# Mutating a nanobody against a Streptomyces NUDIX protein

The target was a NUDIX domain-containing protein from Streptomyces, and the sequence used may represent just one domain of it.

Target sequence: MNTVAVGASAGALVTDEQGRVLLVKPTYKAGWNFPGGRIDVGENPSAACARELREELGLELAVGELMVHAWVLLPDGRAHVYYVFDAGVLAAVRCEAIVLPVDELSEHRFMKPDDIGPDVLPAPACGLWQATLKARTTRRPCYIEEIDLRGER

The binder was a nanobody (VHH) of 121 residues.

Starting sequence: EVQLVESGGGTVQPGGSLRLSCEVSGTIGIFQANGWDRQAPGKQRELVATIKSNGKTAYADSVKGRFAISRDKDKNTVYLEMNNLKPEDTAVYYCDVTWYNPEKSENEISWGQGTQVTVSS

Modelled complex:
């Protein structure tokens, strides 16, 4: 059988009451990312998103509507599917309650949407962010048929 | 297994006070935070108070000045002192613990089964 095998990850759009977007900074690479991570065996994407929010932020959050679904071709040619879910607006007390897994994430920050560019979110996350903005405006999820990273170092 | 046992709930008249307790056992990592959430009928669960391992506390605006969270680390017990209680404070109150599992490099959260607080005349 010549059938594609794909990895999958789920991330979350989390905002504060001022409309700023929660980003996290992994200790092991440059740049920021959405809170989230890989989907485990036996999980659906929204369940994985909720689990990652508990693990990465120490928060139990309701995971809402799908905003982005993207097919990504990684530099090595493997396919990876990304989901972005709306996880809602955090009350100030929840923002103050965030605790990070210190060995995995060094920092978190609420950033204004206008300040989020490729220098903040490396590919593919920057493309996911642009699709997230579009999904918010149109009130419809965005499907990205391909983000092609093959040959990038 | 991680277990959380809440106590101290009950029925009180408006303006009254209650003290909730939550004893935590069985965690196998680095303590990060304790918290108290509440859920009123037909409402979403909301975080009302948190205390971090460094002693910093935070409160929902609806309870600031009336509720106080504290922790006795020797007894591994977190408390919520609730003063000047109002009918809108009626809810099931859940304690939680967040701890860091260094083997998995991730936080884990455990919740209690909840204790009922009812504020009525």

The site combined two stretches of the target. One ran from helical Arg54, Glu55, Glu56 and Leu57 into a loop of Gly58, Leu59 and Glu60. The other ran from helical Val93, Arg94, Glu96 and Ala97 into a loop spanning Ile98 to Glu104. Numbering is sequential along each chain and follows no antibody scheme.

All structures and binding effects here were model predictions, and experiments might show something different. Each round was compared with the baseline, meaning the best design up to that point.

## Round 1: A33F

The binder's Ala33, in CDR1, only grazed the target's Val99. The predicted consequence of A33F was greatly weakened binding. No reliable pose emerged, so there were no new contacts to inspect. A rigid aromatic ring may have been a poor fit for the space beside Val99. The starting design remained the baseline.

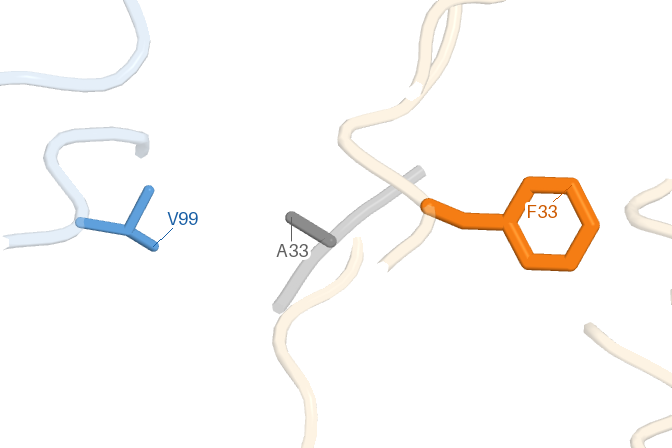
A33F near the target's Val99, overlaid on the earlier design's pose, with the old side chain gray, the new one orange and target residues blue. Here and below, any dashes link polar atoms that lie close in one sampled model; the text goes by what most predictions agree on, which may be fewer bonds.

## Round 2: T50L

Thr50, in the binder's CDR2, rested against the target's Ala97. When introduced into this binder, T50L was predicted to impair binding severely, and the complex could not be placed with confidence. Threonine branches at its beta carbon, whereas leucine branches farther out, which perhaps put bulk where this close contact had no room for it. The mutation was dropped.

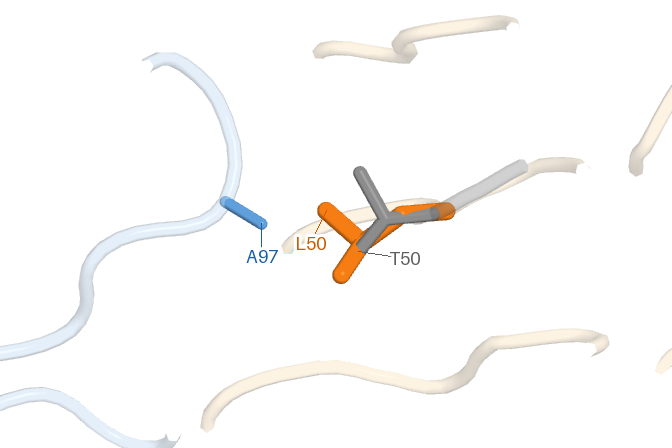
T50L beside the target's Ala97.

## Round 3: K52L+T98D+Y100A

The binder's Lys52 (CDR2) hydrogen-bonded to the backbone of target Glu96 and Ile98 and lay against Ala97 and Val99. In CDR3, Thr98 touched the target's Val99, while Tyr100 met its Pro101 and Asp103 and hydrogen-bonded to the latter.

The computed outcome of K52L+T98D+Y100A was a strongly destabilized complex, with no dependable pose. The set removed hydrogen-bonding side chains and put a negative charge beside a hydrophobic residue. Any of these changes could have been responsible, and none was kept.

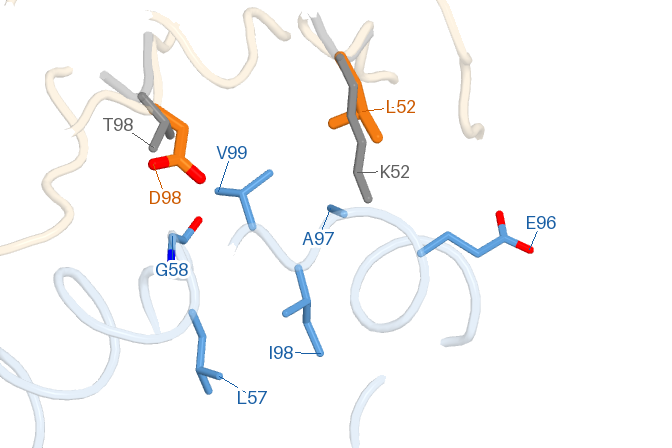
K52L and T98D overlaid on the earlier pose, with target Leu57, Gly58 and Glu96 to Val99.

## Round 4: F31L

The binder's Phe31, in CDR1, had no persistent contact with the target. F31L essentially preserved predicted binding. Leu31 also stayed clear of the target, although the binder's Tyr100 stopped packing against target Asp103. Position 31 seemed to contribute little directly, and the baseline stayed as it was.

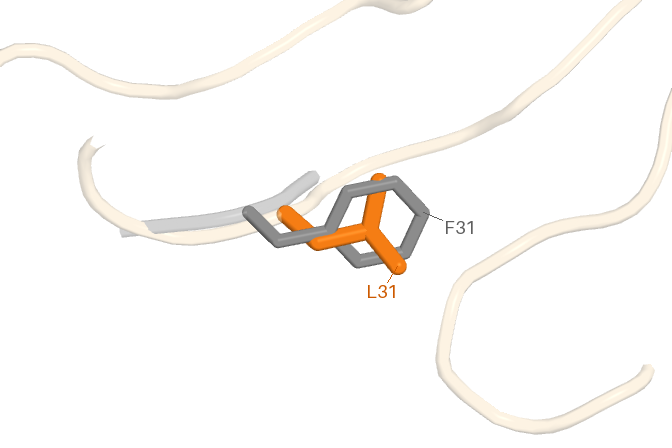
F31L, with no target residue near enough to be drawn.

## Round 5: K52I+S105N+N107I

The binder's Lys52 held the target backbone at Glu96 and Ile98, and Ser105 (CDR3) touched target Glu104. Asn107 (CDR3) lay against target Glu55, shared a main-chain hydrogen bond with it, and also bonded to the backbone of Val99.

Introduced together, these mutations were predicted to impair binding greatly, and no trustworthy pose was found. Isoleucine could not reproduce the polar side-chain contacts of lysine or asparagine, but the individual effects could not be separated. The set was discarded.

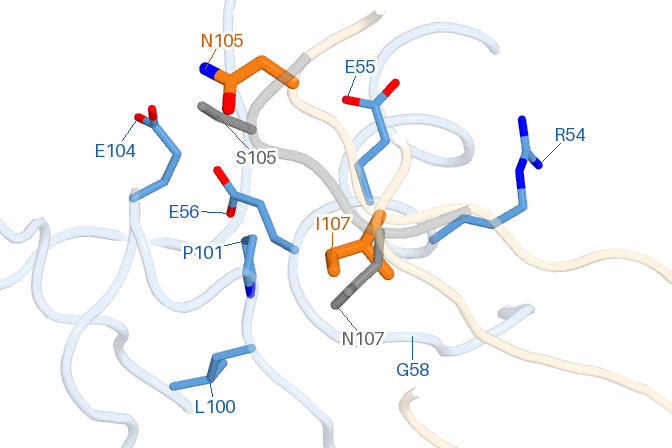
N107I and S105N overlaid on the earlier pose, with target Arg54 to Glu56, Gly58, Leu100, Pro101 and Glu104.

## Round 6: Y100S+E106I+N107D

In the binder's CDR3, Tyr100 covered target Pro101 and Asp103. Glu106 sat against the like-charged target Glu55, which Asn107 also engaged.

The modelled outcome was a far less stable complex without a credible pose. Although E106I removed a negative charge near Glu55, N107D added another, and serine gave up the tyrosine's packing surface. Either cost was plausible, but neither was isolated. The baseline was unchanged.

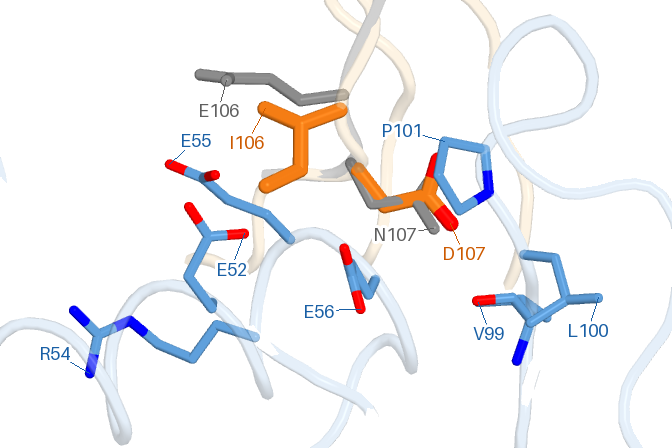
N107D and E106I overlaid on the earlier pose, with target Glu52, Arg54 to Glu56 and Val99 to Pro101.

## Round 7: Q32R+K52R+N101D

The binder's Gln32 (CDR1) touched target Val99 and hydrogen-bonded to the backbone of Leu100. Lys52 bonded to the target backbone at Glu96 and Ile98, while Asn101 (CDR3) had no lasting contact.

The predicted consequence was much weaker binding, and the pose was too uncertain to interpret. K52R retained the positive charge, so either the shape of that side chain mattered or the other mutations caused the loss. None was carried forward.

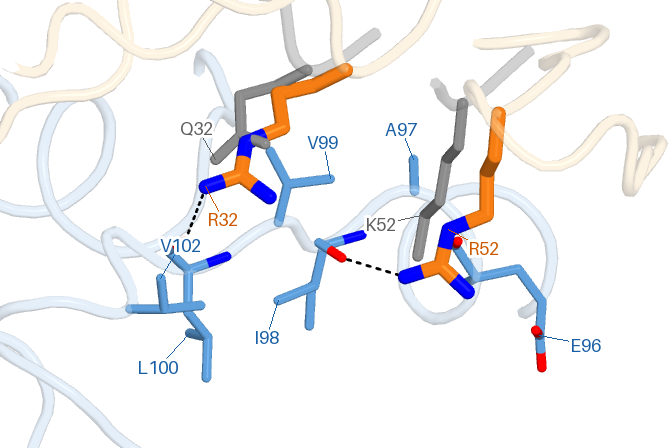
K52R and Q32R, with target Glu96 to Leu100 and Val102.

## Round 8: N107K

The binder's Asn107 bridged both stretches of the site, through target Glu55 and Val99. When introduced alone, N107K was predicted to impair binding severely, leaving no reliable pose. A lysine might have been expected to suit nearby Glu55, but this position also faced hydrophobic residues, where a long, charged side chain may have been costly to bury. Asn107 stayed in the baseline.

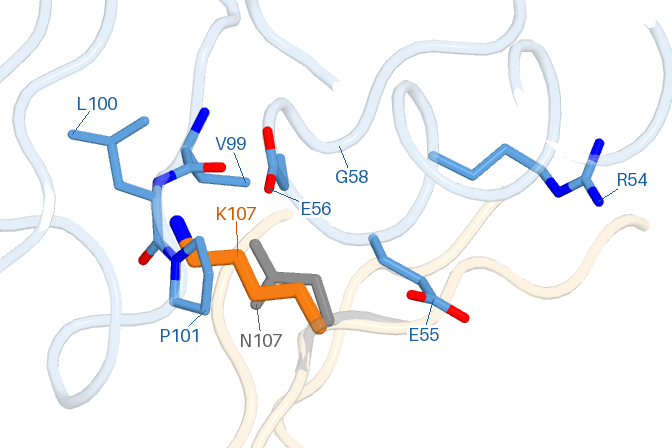
N107K overlaid on the earlier pose, with target Arg54 to Glu56, Gly58 and Val99 to Pro101.

## Round 9: T50I

The binder's Thr50 contacted target Ala97. T50I left the modelled stability of the complex about the same and was not adopted. Ile50 kept the contact with Ala97, so the threonine hydroxyl appeared dispensable. Isoleucine shares threonine's beta branch and leucine does not, which suggested that shape mattered more than polarity here.

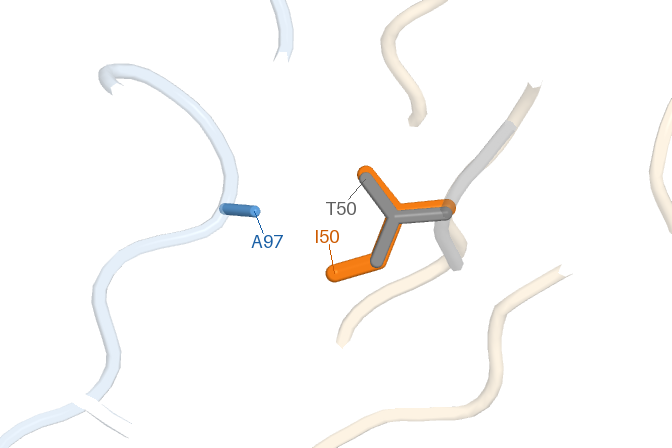
T50I beside the target's Ala97.

## Round 10: A33R

The binder's Ala33 still made only marginal contact with target Val99. The predicted consequence of A33R was greatly strengthened binding.

Arg33 packed against the target's Ala97 and hydrogen-bonded to the backbone of Gly58 and Ala97. Its flexible chain and guanidinium group probably let it reach carbonyl oxygens on both stretches of the site, which neither alanine nor phenylalanine could do. This apparently outweighed some losses: the binder's Gln32 gave up its bond to target Leu100, and Lys52 and Thr98 came away from Val99. The A33R design became the baseline.

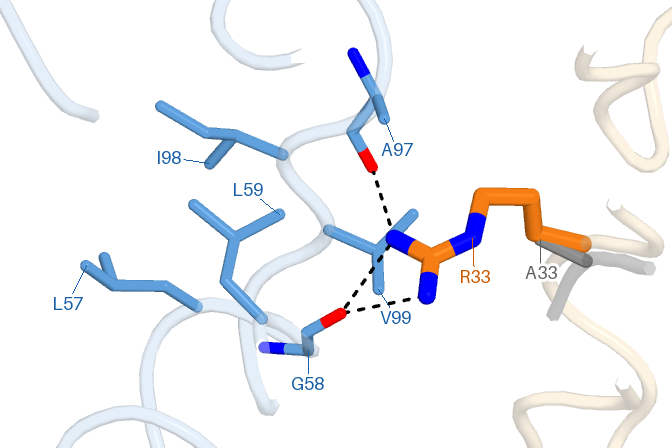
A33R, with target Leu57 to Leu59 and Ala97 to Val99.

## Round 11: K52H+S105L+I109L

The binder's Lys52 bonded to the backbone of target Glu96 and Ile98 and touched Ala97. Ser105 contacted target Glu104, and Ile109 (CDR3) lay along Arg54, Gly58 and Leu59. When introduced into the baseline, this set impaired predicted binding.

His52 kept the Glu96 bond and Ala97 contact but lost the bond to Ile98. Leu105 touched the acidic Asp103 and Glu104, Leu109 shifted to Leu59 and Glu60, and the binder's Thr98 regained target Val99. The shorter reach of histidine or the displaced packing at 109 could have explained the decline. The set was not kept.

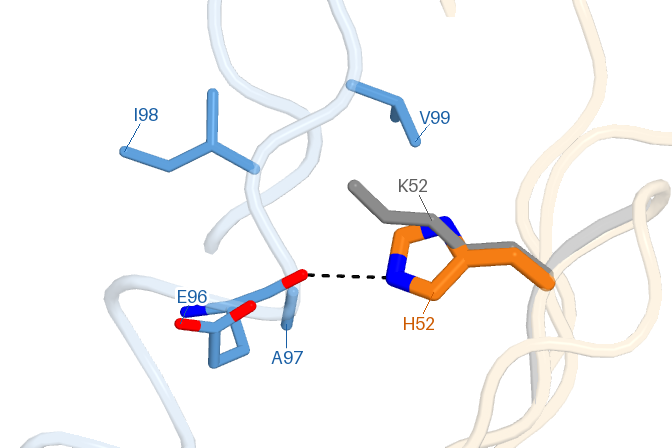
K52H, with target Glu96 to Val99.

## Round 12: E106H

The binder's Glu106 pressed against target Glu55, placing negative charges close together. The computed outcome of E106H was a more stable complex. His106 still packed against Glu55, so the likely benefit was relief of repulsion with the contact preserved. E106H joined A33R in the baseline.

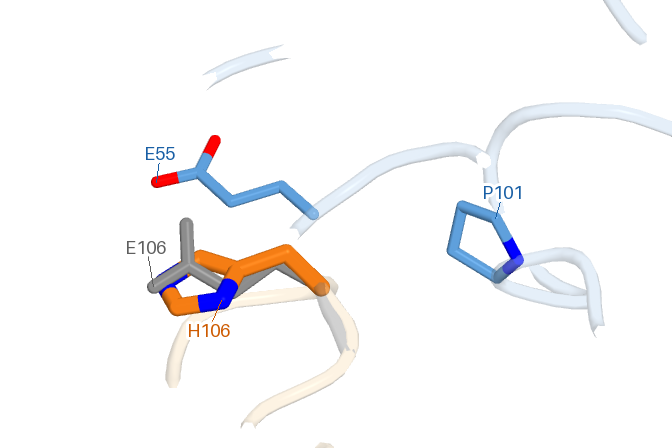
E106H, with target Glu55 and Pro101.

## Round 13: R33M+A58I+Y100K

The binder's Arg33 bonded to the backbone of target Gly58 and Ala97. Its Ala58 (CDR2) touched target Glu96, and Tyr100 covered Pro101 and hydrogen-bonded to Asp103. The predicted consequence of R33M+A58I+Y100K was sharply weakened binding.

Met33 merely touched the target's Val99, Ile58 reached Val93 as well as Glu96, and Lys100 formed a salt bridge with Asp103 but left Pro101. Elsewhere, binder Asp37 paired with target Arg94, Ser105 bonded to Asp103, and Asn107 touched Gly58, while binder Lys56 lost a salt bridge to Glu96. The new contacts apparently could not compensate for what was removed, with the arginine's hydrogen bonds a likely but unisolated cause. The baseline was retained.

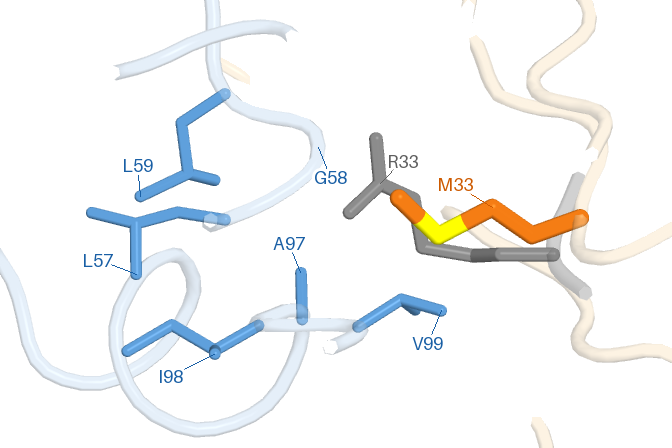
R33M, with target Leu57 to Leu59 and Ala97 to Val99.

## Round 14: P102K+S105K+N107L

In the binder's CDR3, Pro102 had no consistent contact and Ser105 touched target Glu104. Asn107 lay against target Glu55 and bonded to the backbone of Glu55 and Val99. Introduced together, these mutations improved predicted binding.

Leu107 kept the main-chain bond to Glu55, which needs no particular side chain, and nestled among Glu55, Leu57, Val99, Leu100 and Pro101. Lys105 touched Glu104 and Lys102 only brushed Asp103. Binder Asp37 gained a salt bridge with target Arg94, while Lys56 lost its pairing with Glu96 and Ile109 left Leu59.

Leucine plausibly filled a hydrophobic patch, and the lysines may have complemented the acidic loop, though neither formed a salt bridge. No mutation could be credited alone, and all three entered the baseline.

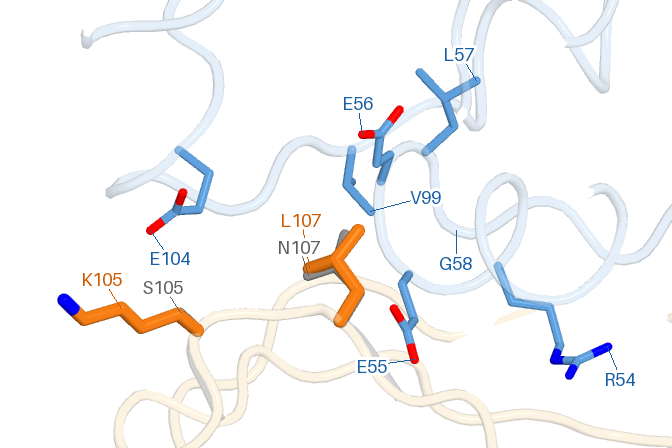
N107L and S105K, with target Arg54 to Gly58, Val99 and Glu104.

## Round 15: R33F

The binder's Arg33 linked the backbone of target Gly58 and Ala97 and packed against the latter. The modelled outcome of R33F was a greatly destabilized complex.

Phe33 still touched Ala97 but made no hydrogen bonds. The binder's Thr50 lost target Ala97, and Lys52 lost Val99, a contact it had recovered by then. As suspected in round 1, the ring may have crowded its neighbours. Arg33 was retained.

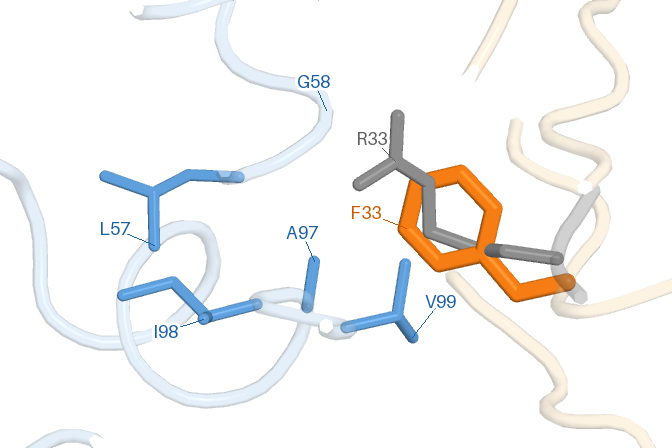
R33F, with target Leu57, Gly58 and Ala97 to Val99.

## Round 16: R33V

The binder's Arg33 again started with its bonds to target Gly58 and Ala97. R33V weakened predicted binding, though less drastically than R33F.

Val33 contacted only the target's Val99, while binder Lys52 lost Val99 and Lys105 lost Glu104. A small side chain probably fitted more easily than a ring, but could not replace the hydrogen bonds. The baseline stood.

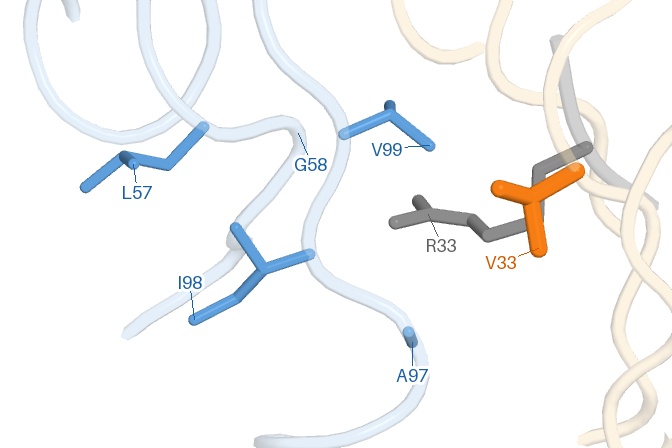
R33V, with target Leu57, Gly58 and Ala97 to Val99.

## The final design

The best design came from round 14 and carried A33R+P102K+S105K+E106H+N107L. Its interface was modelled with confidence, and its predicted binding was far better than that of the starting nanobody.

Final sequence: EVQLVESGGGTVQPGGSLRLSCEVSGTIGIFQRNGWDRQAPGKQRELVATIKSNGKTAYADSVKGRFAISRDKDKNTVYLEMNNLKPEDTAVYYCDVTWYNKEKKHLEISWGQGTQVTVSS

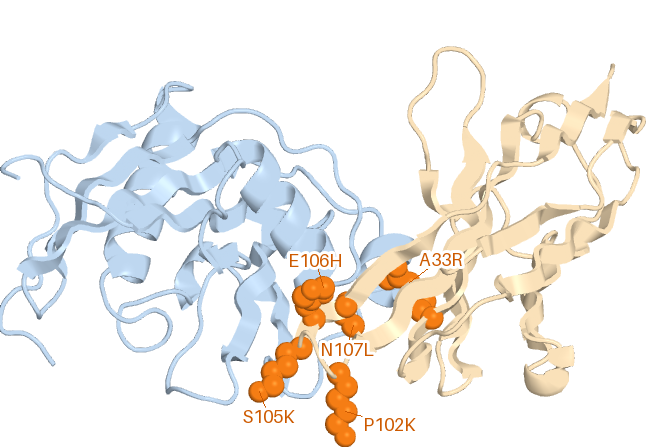
The final complex, with the target pale blue, the binder pale orange and the side chains that differ from the start as orange spheres.

## What this target wants from a binder

Above all, the predictions favored arginine at binder position 33, donating hydrogen bonds to the target backbone at Gly58 and Ala97. Every design that replaced it with a hydrophobic residue fared worse. Lys52 read the backbone similarly at target Glu96 and Ile98, and Tyr100 covered Pro101 to Asp103. Both looked worth keeping, although they were only ever changed alongside other residues.

Along CDR3, the predictions favored histidine over glutamate at 106, next to target Glu55. They also favored leucine at 107, against Leu57 and Val99 to Pro101, in combination with lysines at 102 and 105 near the acidic loop. Position 50 accepted beta-branched threonine or isoleucine against target Ala97. Supporting contacts came from binder Gln32 on Val99, Ala58 on Glu96, Ile109 on Arg54 and Gly58, and the framework's Leu47 and Asp37 around Val93 and Arg94.

The choices to avoid, on these predictions, were phenylalanine at 33, leucine at 50, an acidic side chain facing target Glu55, and lysine at 107. Positive charge seemed to help only where the side chain could reach a polar partner without being buried in the hydrophobic patch.